User: The target is the bacterial large ribosomal subunit protein bL17, and the binder is a 74-residue minibinder.
Target sequence: MRHRKAGRQFSRNTSHRRAMLRALTANLVAHERIETTEAKAKELRRVAERLITRALRLGPIAYTPHDRLSPEDRVRREAAQRKVGEFLRRFAVVQKDGQEQKIDLLEKVFVDLAVRFNGRPGGYTRIIKLGRRRGDNAPMSLIEFVEGPAAPPRRPTTKKKGAQAGEAEAAEPAASE
Starting binder: YLEKLEKDAKEVYKDLDLEEAKDFIELRKFLYKFFASDAEEEGDEEEQEKIYDEVMELAKDSAKEYIEYYEKNQ

Predicted starting complex, target first:
């Protein structure tokens, strides 16, 4: 549709862009790879890495039985889960092996992905350019979670904690603190 | 930071339709709050500034892509 400006009859006062980003984030966590526009992939990278960093900071508290946590650790877990839950919806349904599966996305972030990326200092996703989509000619990219630490990431020496820009995904190591 | 971000984001999205610009600006404010919450709790102003710059770079990228994409669809 050629003149579909905002197309949605004034958006009805909803935060449409936020809802779309939340949906894309949920799909990324559920499927571990999605295709989207290049700019959205960059946003998703930042969101996903922030989610994983929060899960990594919580660590084993996320999967320790409730009755074995100190009261302080229970509060910490609840706060971390609530922060992530403000952005990421709890459940998604995906097709796997021809069957529907319901995925607990919060559990996936705090347990599955956090365990998988434990010990990795960052760079949990990669973006691959796919060219332009037919129809609307949008520049498309694939964003996906990388594998766990199957091999040590390419790391510069410890002297330049922001200099590990061997991959494009670490293009902002100078953004280190 | 949110007041500054709103002003800067308005400039970034100035060529967009008014309703779309408002939607994008609200997303930028939400993302800044979401990204910077830990740094704010820790009082880390250097990290807050870094996150501000990141959010603004994402805003510029999104504006460029939207304008290019929107114009081709008209």
């Amino acid at each position: 549709m050629r003149h579909r400006k905002a197309g949605r009859q004034f958006s009805r006062n909803t935060s449409h862009r936020r809802a779309m980003l939340r949906a894309l984030t949920a799909n990324l966590v559920a499927h571990e790879r999605i295709e989207t526009t290049e700019a959205k992939a960059k946003e998703l990278r930042r969101v996903a890495e922030r989610l994983i960093t929060r899960a990594l900071r919580l660590g084993p508290i996320a999967y320790t039985p409730h009755d074995r946590l100190s009261p302080e650790d229970r509060v910490r877990r609840e706060a971390a889960q609530r922060k992530v839950g403000e952005f990421l919806r709890r459940f998604a349904v995906v097709q796997k092996d021809g069957q529907e599966q319901k995925i607990d996305l919060l559990e996936k972030v705090f347990v599955d992905l956090a365990v998988r990326f434990n010990g990795r200092p960052g760079g949990y996703t990669r973006i691959i350019k796919l060219g332009r989509r037919r129809g609307d000619n949008a520049p498309m990219s694939l964003i996906e979670f990388v594998e766990g630490p199957a091999a040590p990431p390419r790391r510069p020496t410890t002297k330049k904690k922001g200099a590990q820009a061997g991959e494009a995904e670490a293009a902002e190591p100078a953004a280190s603190e | 930071y949110l007041e500054k971000l709103e002003k800067d984001a308005k400039e970034v999205y100035k060529d967009l339709d008014l309703e779309e610009a408002k939607d994008f600006i609200e997303l930028r404010k939400f993302l800044y709050k979401f990204f910077a919450s830990d740094a704010e709790e820790e009082g880390d102003e250097e990290e807050q500034e870094k996150i501000y710059d990141e959010v603004m770079e994402l805003a510029k990228d999104s504006a460029k892509e939207y304008i290019e994409y929107y114009e081709k669809n008209q």
The structures and outcomes discussed here are all computed, not measured, and may be wrong. Each design is compared with the parent sequence, meaning the best design so far. The first combines Arg28Met and Ser37Ala, both on the binder's helix 2. How does it fare?

Model: It is expected to be a much weaker binder, so the parent sequence stays. In the parent, Arg28 forms a salt bridge with the target's Glu43, and Ser37 hydrogen-bonds to the target's Arg54. Methionine and alanine can do neither. However, the model finds no reliable placement for this design, so its contacts can't explain the drop, and the two edits can't be judged separately.

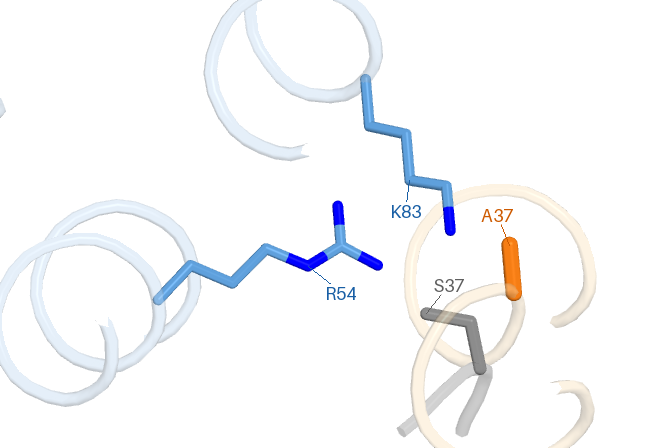
Binder edit Ser37Ala near target residues Arg54 and Lys83, with the old side chain in gray, the new one in orange and the target in blue. These views use one predicted model apiece and draw its polar contacts as dashes; the text counts only contacts that most of the models share.

User: Next, Asp23Leu with Arg28Gln, again on helix 2. Does the parent sequence survive that?

Model: The parent remains, because this design is strongly disfavored by the calculation. Asp23's side chain hydrogen-bonds to the backbone of the target's His16 and Arg17 and packs against both. Leucine can't make those hydrogen bonds, which may be part of the problem. Arg28Gln also gives up the charge that pairs with Glu43, and with no dependable pose the two effects can't be divided.

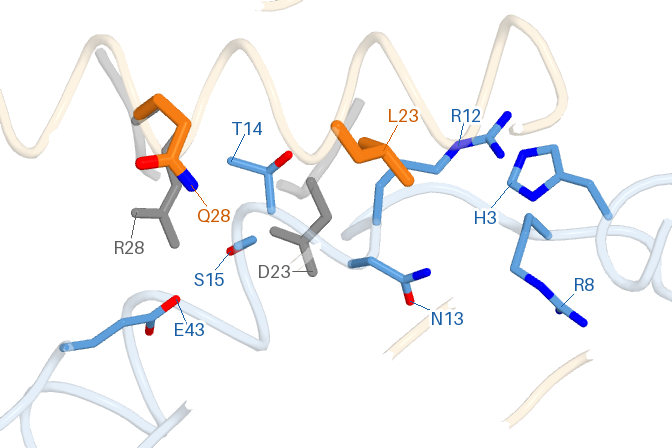
Binder edits Asp23Leu and Arg28Gln, with target residues including Asn13, Thr14, Ser15 and Glu43.

User: Now helix 3: Leu58Asp and Tyr66Trp. What does the model say?

Model: It underperforms in silico, by a plain margin, and is dropped. Leu58 packs on the target's Lys42, Glu43 and Arg46. Asp58 gains a salt bridge with Arg46 but no longer packs on Lys42, and it puts a negative charge close to Glu43. That repulsion may cost more than the new salt bridge returns. Residue 66 only grazes the target's Arg17, as tyrosine or as tryptophan. Nearby, Phe35 loses its packing on Arg46 and Glu42 its salt bridge with Arg57, so the cause may be spread out.

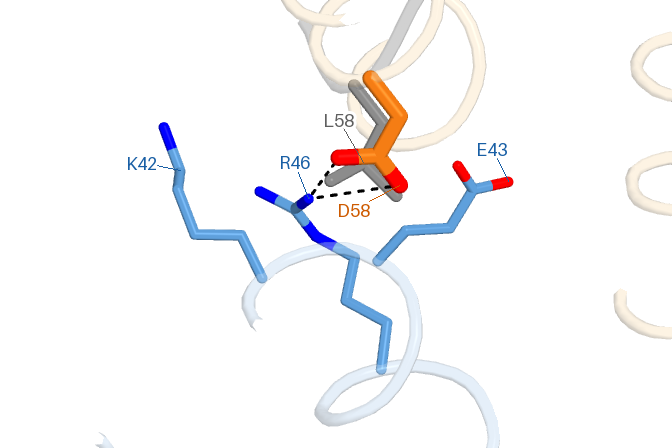
Binder edit Leu58Asp beside target residues Lys42, Glu43 and Arg46.

User: Back to position 23, this time as Asp23Thr, together with Lys50Phe on helix 3. Better or worse?

Model: Worse: this design is less likely to bind, by the model, and the parent sequence stands. Thr23 hydrogen-bonds to the target's Arg17 and packs on Asn13, Thr14 and Arg17, but Asp23's hydrogen bonds to the backbone of His16 and Arg17 are gone. Threonine also lacks the negative charge that suits a neighbor like Arg17, a likely reason for the loss. Residue 50 has no steady target contact before or after, though its edit can't be fully cleared.

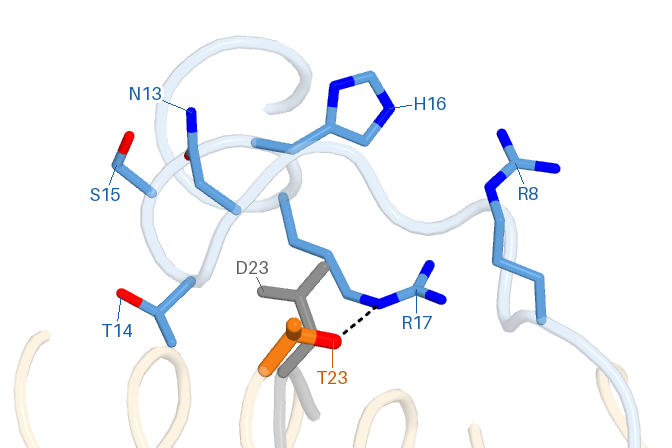
Binder edit Asp23Thr, with target residues including Asn13, Thr14, His16 and Arg17.

User: What about Phe35Leu with Ser37Ala, both on helix 2?

Model: This pair outperforms the parent in silico and becomes the new parent sequence. Phe35 packs on the target's Arg46, Val47 and Arg50; the smaller Leu35 keeps the two arginines and lets go of Val47. Ala37 loses the hydrogen bond to Arg54 and merely sits near it. Elsewhere, Phe34 gains packing on Arg50 while Leu31 loses Leu21. These mixed changes don't clearly explain the gain, but they suggest that Ser37's hydrogen bond is dispensable.

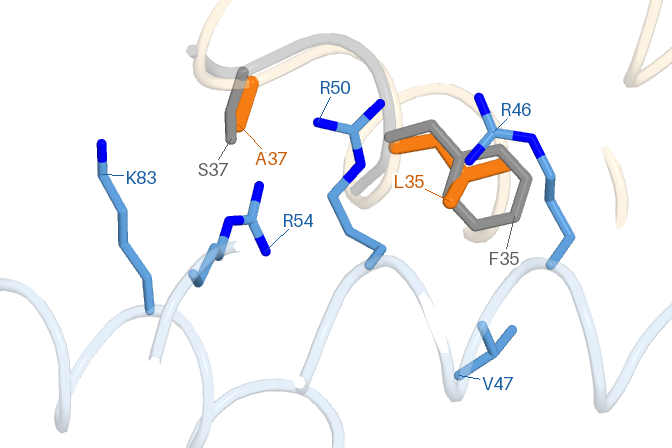
Binder edits Phe35Leu and Ser37Ala, with target residues including Arg46, Val47, Arg50 and Arg54.

User: Then Lys10Glu on helix 1 and Asn73Gln near the end of helix 3. Any effect?

Model: Essentially none: the design is predicted to be harmless but no improvement, so it isn't carried forward. Residue 10 touches nothing on the target in either form, and Asn73 has only a marginal contact with the target's Asp136, which glutamine loses. Tyr69 picks up a hydrogen bond to Arg132 and packing on Asn137 and Pro139, yet the prediction hardly moves. Edits with so little contact to lose may simply matter little.

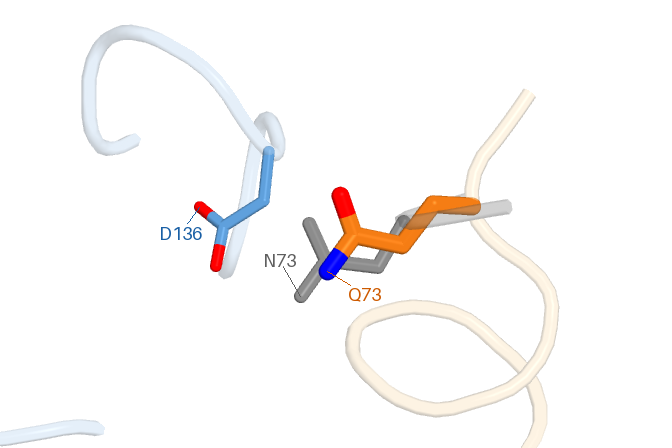
Binder edit Asn73Gln near target residue Asp136.

User: Four at once: Leu27Arg and Phe30Met on helix 2, Glu54Asn and Tyr69Phe on helix 3. What happens?

Model: The combination is predicted to be very harmful, and the parent sequence is kept. Leu27 packs on the target's Arg17, Arg18 and Leu21, so an arginine there would bring positive charge toward two others, a plausible source of trouble. Phe30 packs on Arg18 and Phe87, Glu54 pairs with Arg46, and Tyr69 rests on Asp136 and Ala138. No trustworthy pose emerges, so the blame can't be shared out among the four.

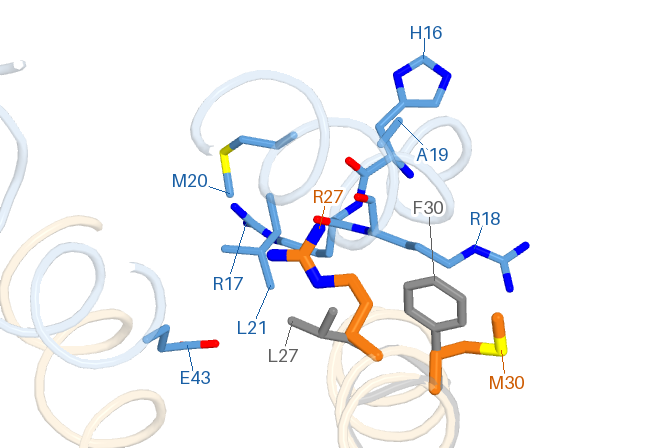
Binder edits Leu27Arg and Phe30Met laid onto the earlier design's pose, with target residues including Arg17, Arg18, Leu21 and Glu43.

User: Arg28Met returns, now with Tyr52Lys on helix 3. Does it do any better in this company?

Model: Yes, the design is favored by the calculation and becomes the parent sequence. Met28 gives up the salt bridge and only brushes the target's Glu43, while residue 52 has no steady contact in either form. Meanwhile Leu31 packs on Leu21 and Phe87, and Tyr69 trades Asp136 for Pro139. The added greasy packing by Leu31 may offset the lost salt bridge, but the two edits aren't separated. At the least, Arg28 doesn't look essential.

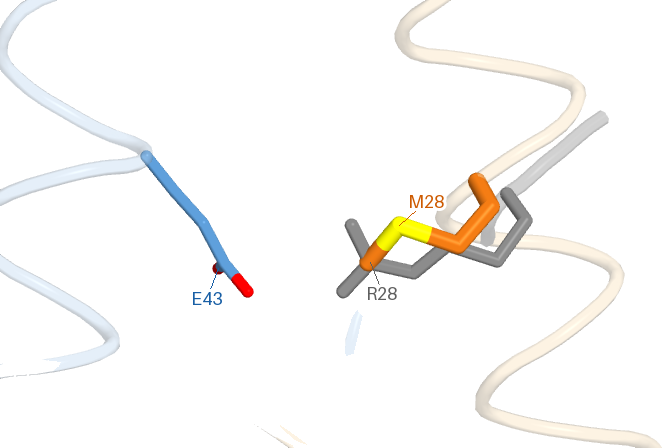
Binder edit Arg28Met beside target residue Glu43.

User: Another set of four: Asp23Tyr, Glu26Tyr and Leu27Glu on helix 2, plus Tyr69Asp on helix 3. How does it rank?

Model: Far below the parent sequence, which stays: the model expects a much weaker binder. In the parent, Asp23 hydrogen-bonds to the backbone of the target's His16 and Arg17 and forms a salt bridge with Arg17. Tyr23 instead packs on Thr14 and Arg18. Glu27 gains salt bridges with Arg17 and Lys40 but comes close to Glu43, a like charge. Tyr26 just reaches Arg18, and Asp69 loses all of Tyr69's contacts, including a hydrogen bond to Arg132. The whole binder shifts, so the likeliest reading is a joint loss of anchors, with no single culprit.

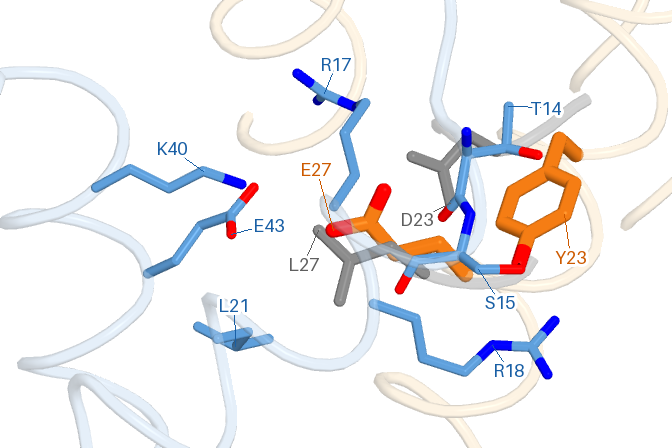
Binder edits Asp23Tyr and Leu27Glu, with target residues including Arg17, Arg18, Lys40 and Glu43.

User: Two aromatic positions on helix 2 now: Phe24Trp and Phe34Leu. Is the parent sequence beaten?

Model: No, the design underperforms it in silico by a wide margin. Trp24 still packs on the target's Arg17, as Phe24 did. Leu34 keeps Val47, Phe87 and the hydrogen bond from its own backbone to Arg54, but loses packing on Arg50, Leu51 and Arg54. Leucine is smaller than phenylalanine and may fill this site poorly. Asp23 also loses its hydrogen bonds to the target's backbone, so Phe24Trp may share the blame.

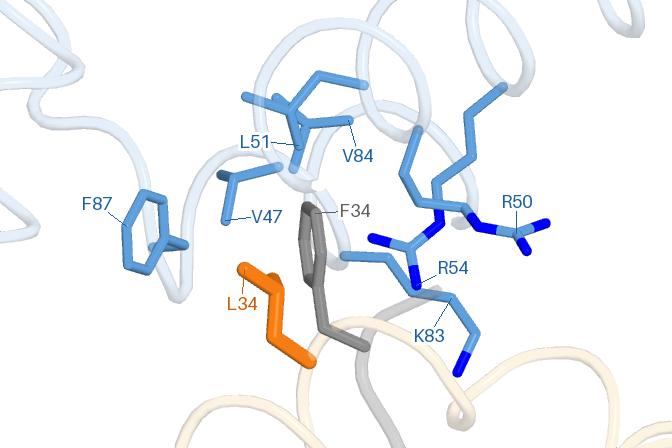
Binder edit Phe34Leu, with target residues including Val47, Arg50, Leu51 and Phe87.

User: Next come Tyr1Met at the start of the chain, Lys22Glu on helix 2, and Ile67Lys and Glu71Leu on helix 3. What is the verdict?

Model: The design is predicted to be helpful and is carried forward as the parent sequence. None of the four residues has a steady contact with the target, before or after. Phe30 gains packing on the target's Arg22, while Tyr66 loses its packing on Arg17. Those small shifts don't explain the improvement, and which edit matters is unknown.

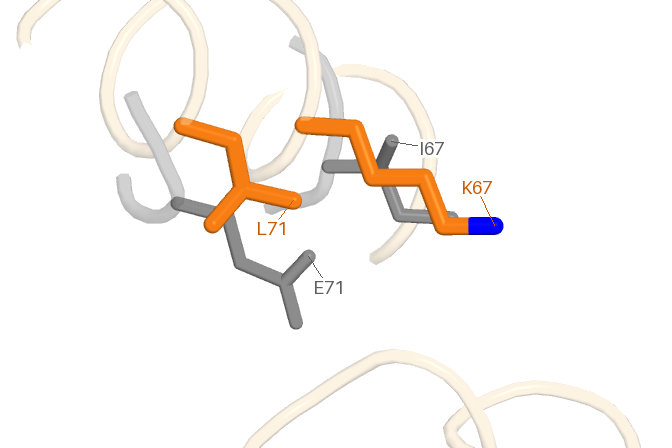
Binder edits Glu71Leu and Ile67Lys, with no target residue close enough to be drawn.

User: Phe24Leu and Leu31Lys on helix 2, with Glu47Arg and Glu54Tyr on helix 3?

Model: That is far less likely to bind, by the model, so the parent sequence holds. Leu31 packs on the target's Leu21, and a charged lysine is a poor partner for such a greasy residue, which may contribute. Phe24 packs on Arg17, while Glu47 and Glu54 lie only marginally near Arg50 and Arg46. Without a convincing pose, the four edits can't be told apart.

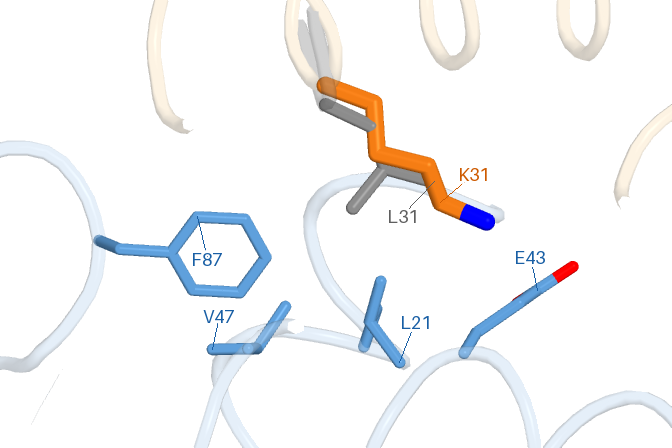
Binder edit Leu31Lys laid onto the earlier design's pose, with target residues Leu21, Glu43, Val47 and Phe87.

User: Phe34Thr on helix 2, with Leu58Phe, Glu65Tyr and Tyr66His on helix 3. What is expected?

Model: A much weaker binder, and no change of parent. Phe34 packs on the target's Val47, Arg50, Leu51 and Phe87, and threonine is too small and polar to replace that surface well. Leu58 packs on Lys42 and Glu43. Glu65 hydrogen-bonds to Thr37 and to the backbone of Ala39, and Tyr66 scarcely meets Arg17. The model can't place this design reliably, so Phe34Thr is a suspect rather than a proven cause.

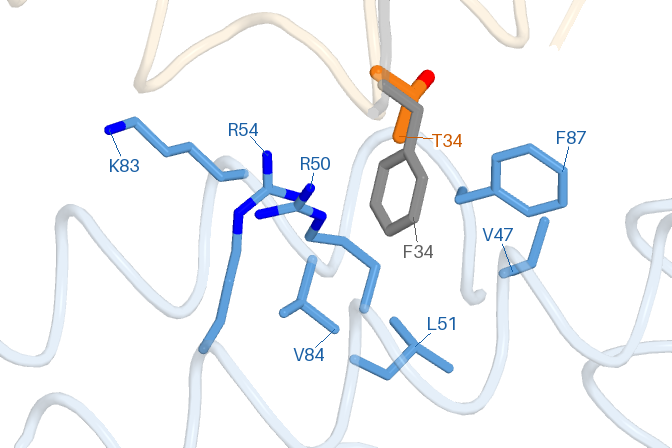
Binder edit Phe34Thr laid onto the earlier design's pose, with target residues including Val47, Arg50, Leu51 and Phe87.

User: Glu6Trp on helix 1, with Glu22Asp, Glu26Thr and Glu41Tyr on helix 2?

Model: Strongly disfavored by the calculation; the parent sequence stays. Glu41 has the clearest role, a salt bridge with the target's Lys83, and tyrosine has no negative charge to keep it. Glu26 lies at the margin near Ser15, and residues 6 and 22 have no steady contact. Losing the Lys83 pairing may hurt, but there is no confident placement to confirm it.

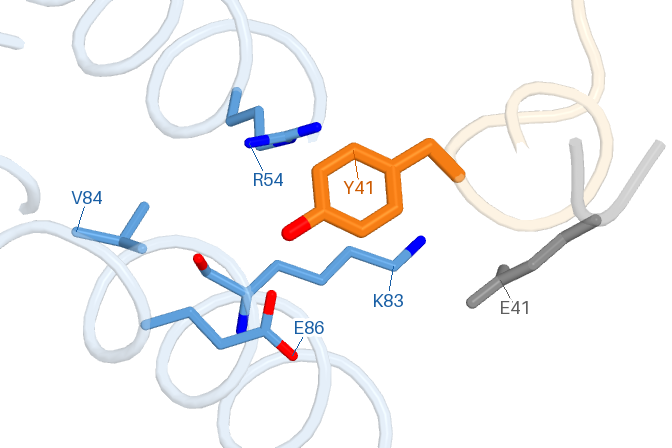
Binder edit Glu41Tyr laid onto the earlier design's pose, with target residues Arg54, Lys83, Val84 and Glu86.

User: Last, Asp23Glu with Phe30Ala, both on helix 2. Glutamate keeps the charge, so does the design hold up?

Model: It doesn't: the pair is predicted to be very harmful. Asp23 hydrogen-bonds to the target's Ser15 and to the backbone of His16 and Arg17, and forms a salt bridge with Arg17. Glu23 merely packs on Arg17, so the longer side chain seems to fit this spot poorly. Ala30 loses all of Phe30's packing on Arg18, Arg22 and Phe87. Either loss could matter, and the pair doesn't separate them.

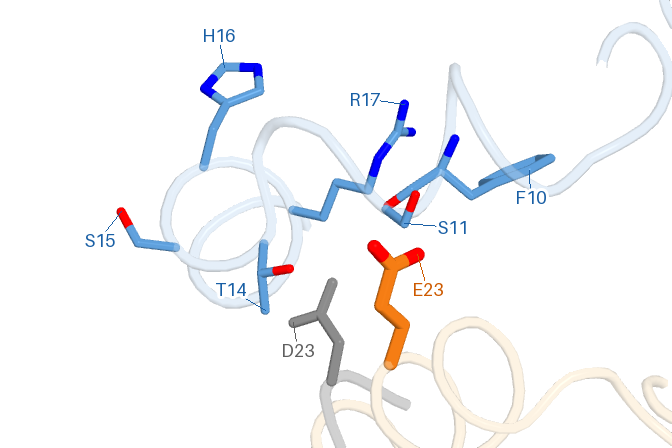
Binder edit Asp23Glu, with target residues including Ser15, His16 and Arg17.

User: Which design finishes as the best?

Model: The one with Tyr1Met, Lys22Glu, Ile67Lys and Glu71Leu, built on the earlier Phe35Leu, Ser37Ala, Arg28Met and Tyr52Lys. It is expected to be a far stronger binder than the starting design.
Final binder: MLEKLEKDAKEVYKDLDLEEAEDFIELMKFLYKFLAADAEEEGDEEEQEKIKDEVMELAKDSAKEYKEYYLKNQ

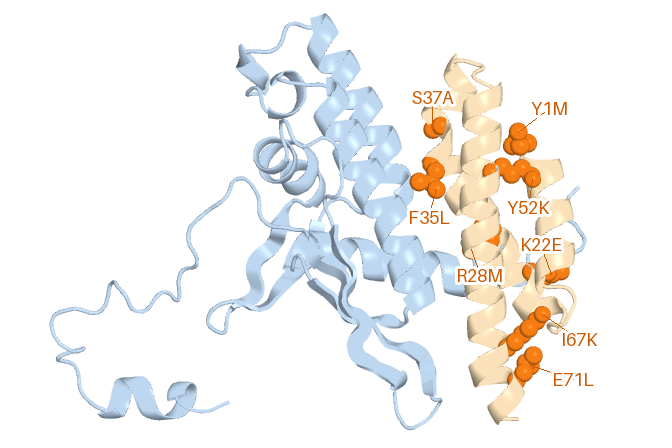
The final complex, with the target in pale blue, the binder in pale orange and the side chains that differ from the start as orange spheres.

User: So what does this target want from a binder?

Model: The predictions favor an acidic and greasy helix 2, supported by helix 3. Position 23 is the most consistent: leucine, threonine, tyrosine and glutamate all appear in losing designs, always with other edits, so aspartate is the choice to keep beside His16 and Arg17.

Leucine at 27 and 31 and phenylalanine at 30 and 34 cover Leu21, Val47, Leu51, Phe87 and the flat parts of nearby arginines. Polar, charged or smaller replacements there appear only in losing designs, though never alone. Leucine serves well at 35.

The target's many basic residues suit acids: Glu20 faces Arg17, Asp38 reaches Arg54, Arg57 and Lys83, Glu41 pairs with Lys83, and Asp61 with Lys42. Of these, only Glu41 was varied, within a group. On helix 3, the predictions favor leucine at 58, glutamate at 65 and tyrosine at 69.

What to avoid is positive charge facing the arginines, negative charge close to Glu43, and shrinking the aromatic residues. Ser37 and Arg28 seem replaceable despite their polar contacts, so a visible hydrogen bond or salt bridge isn't always worth protecting. And since one set of edits away from the interface improved the prediction for no visible reason, contacts alone don't tell the whole story.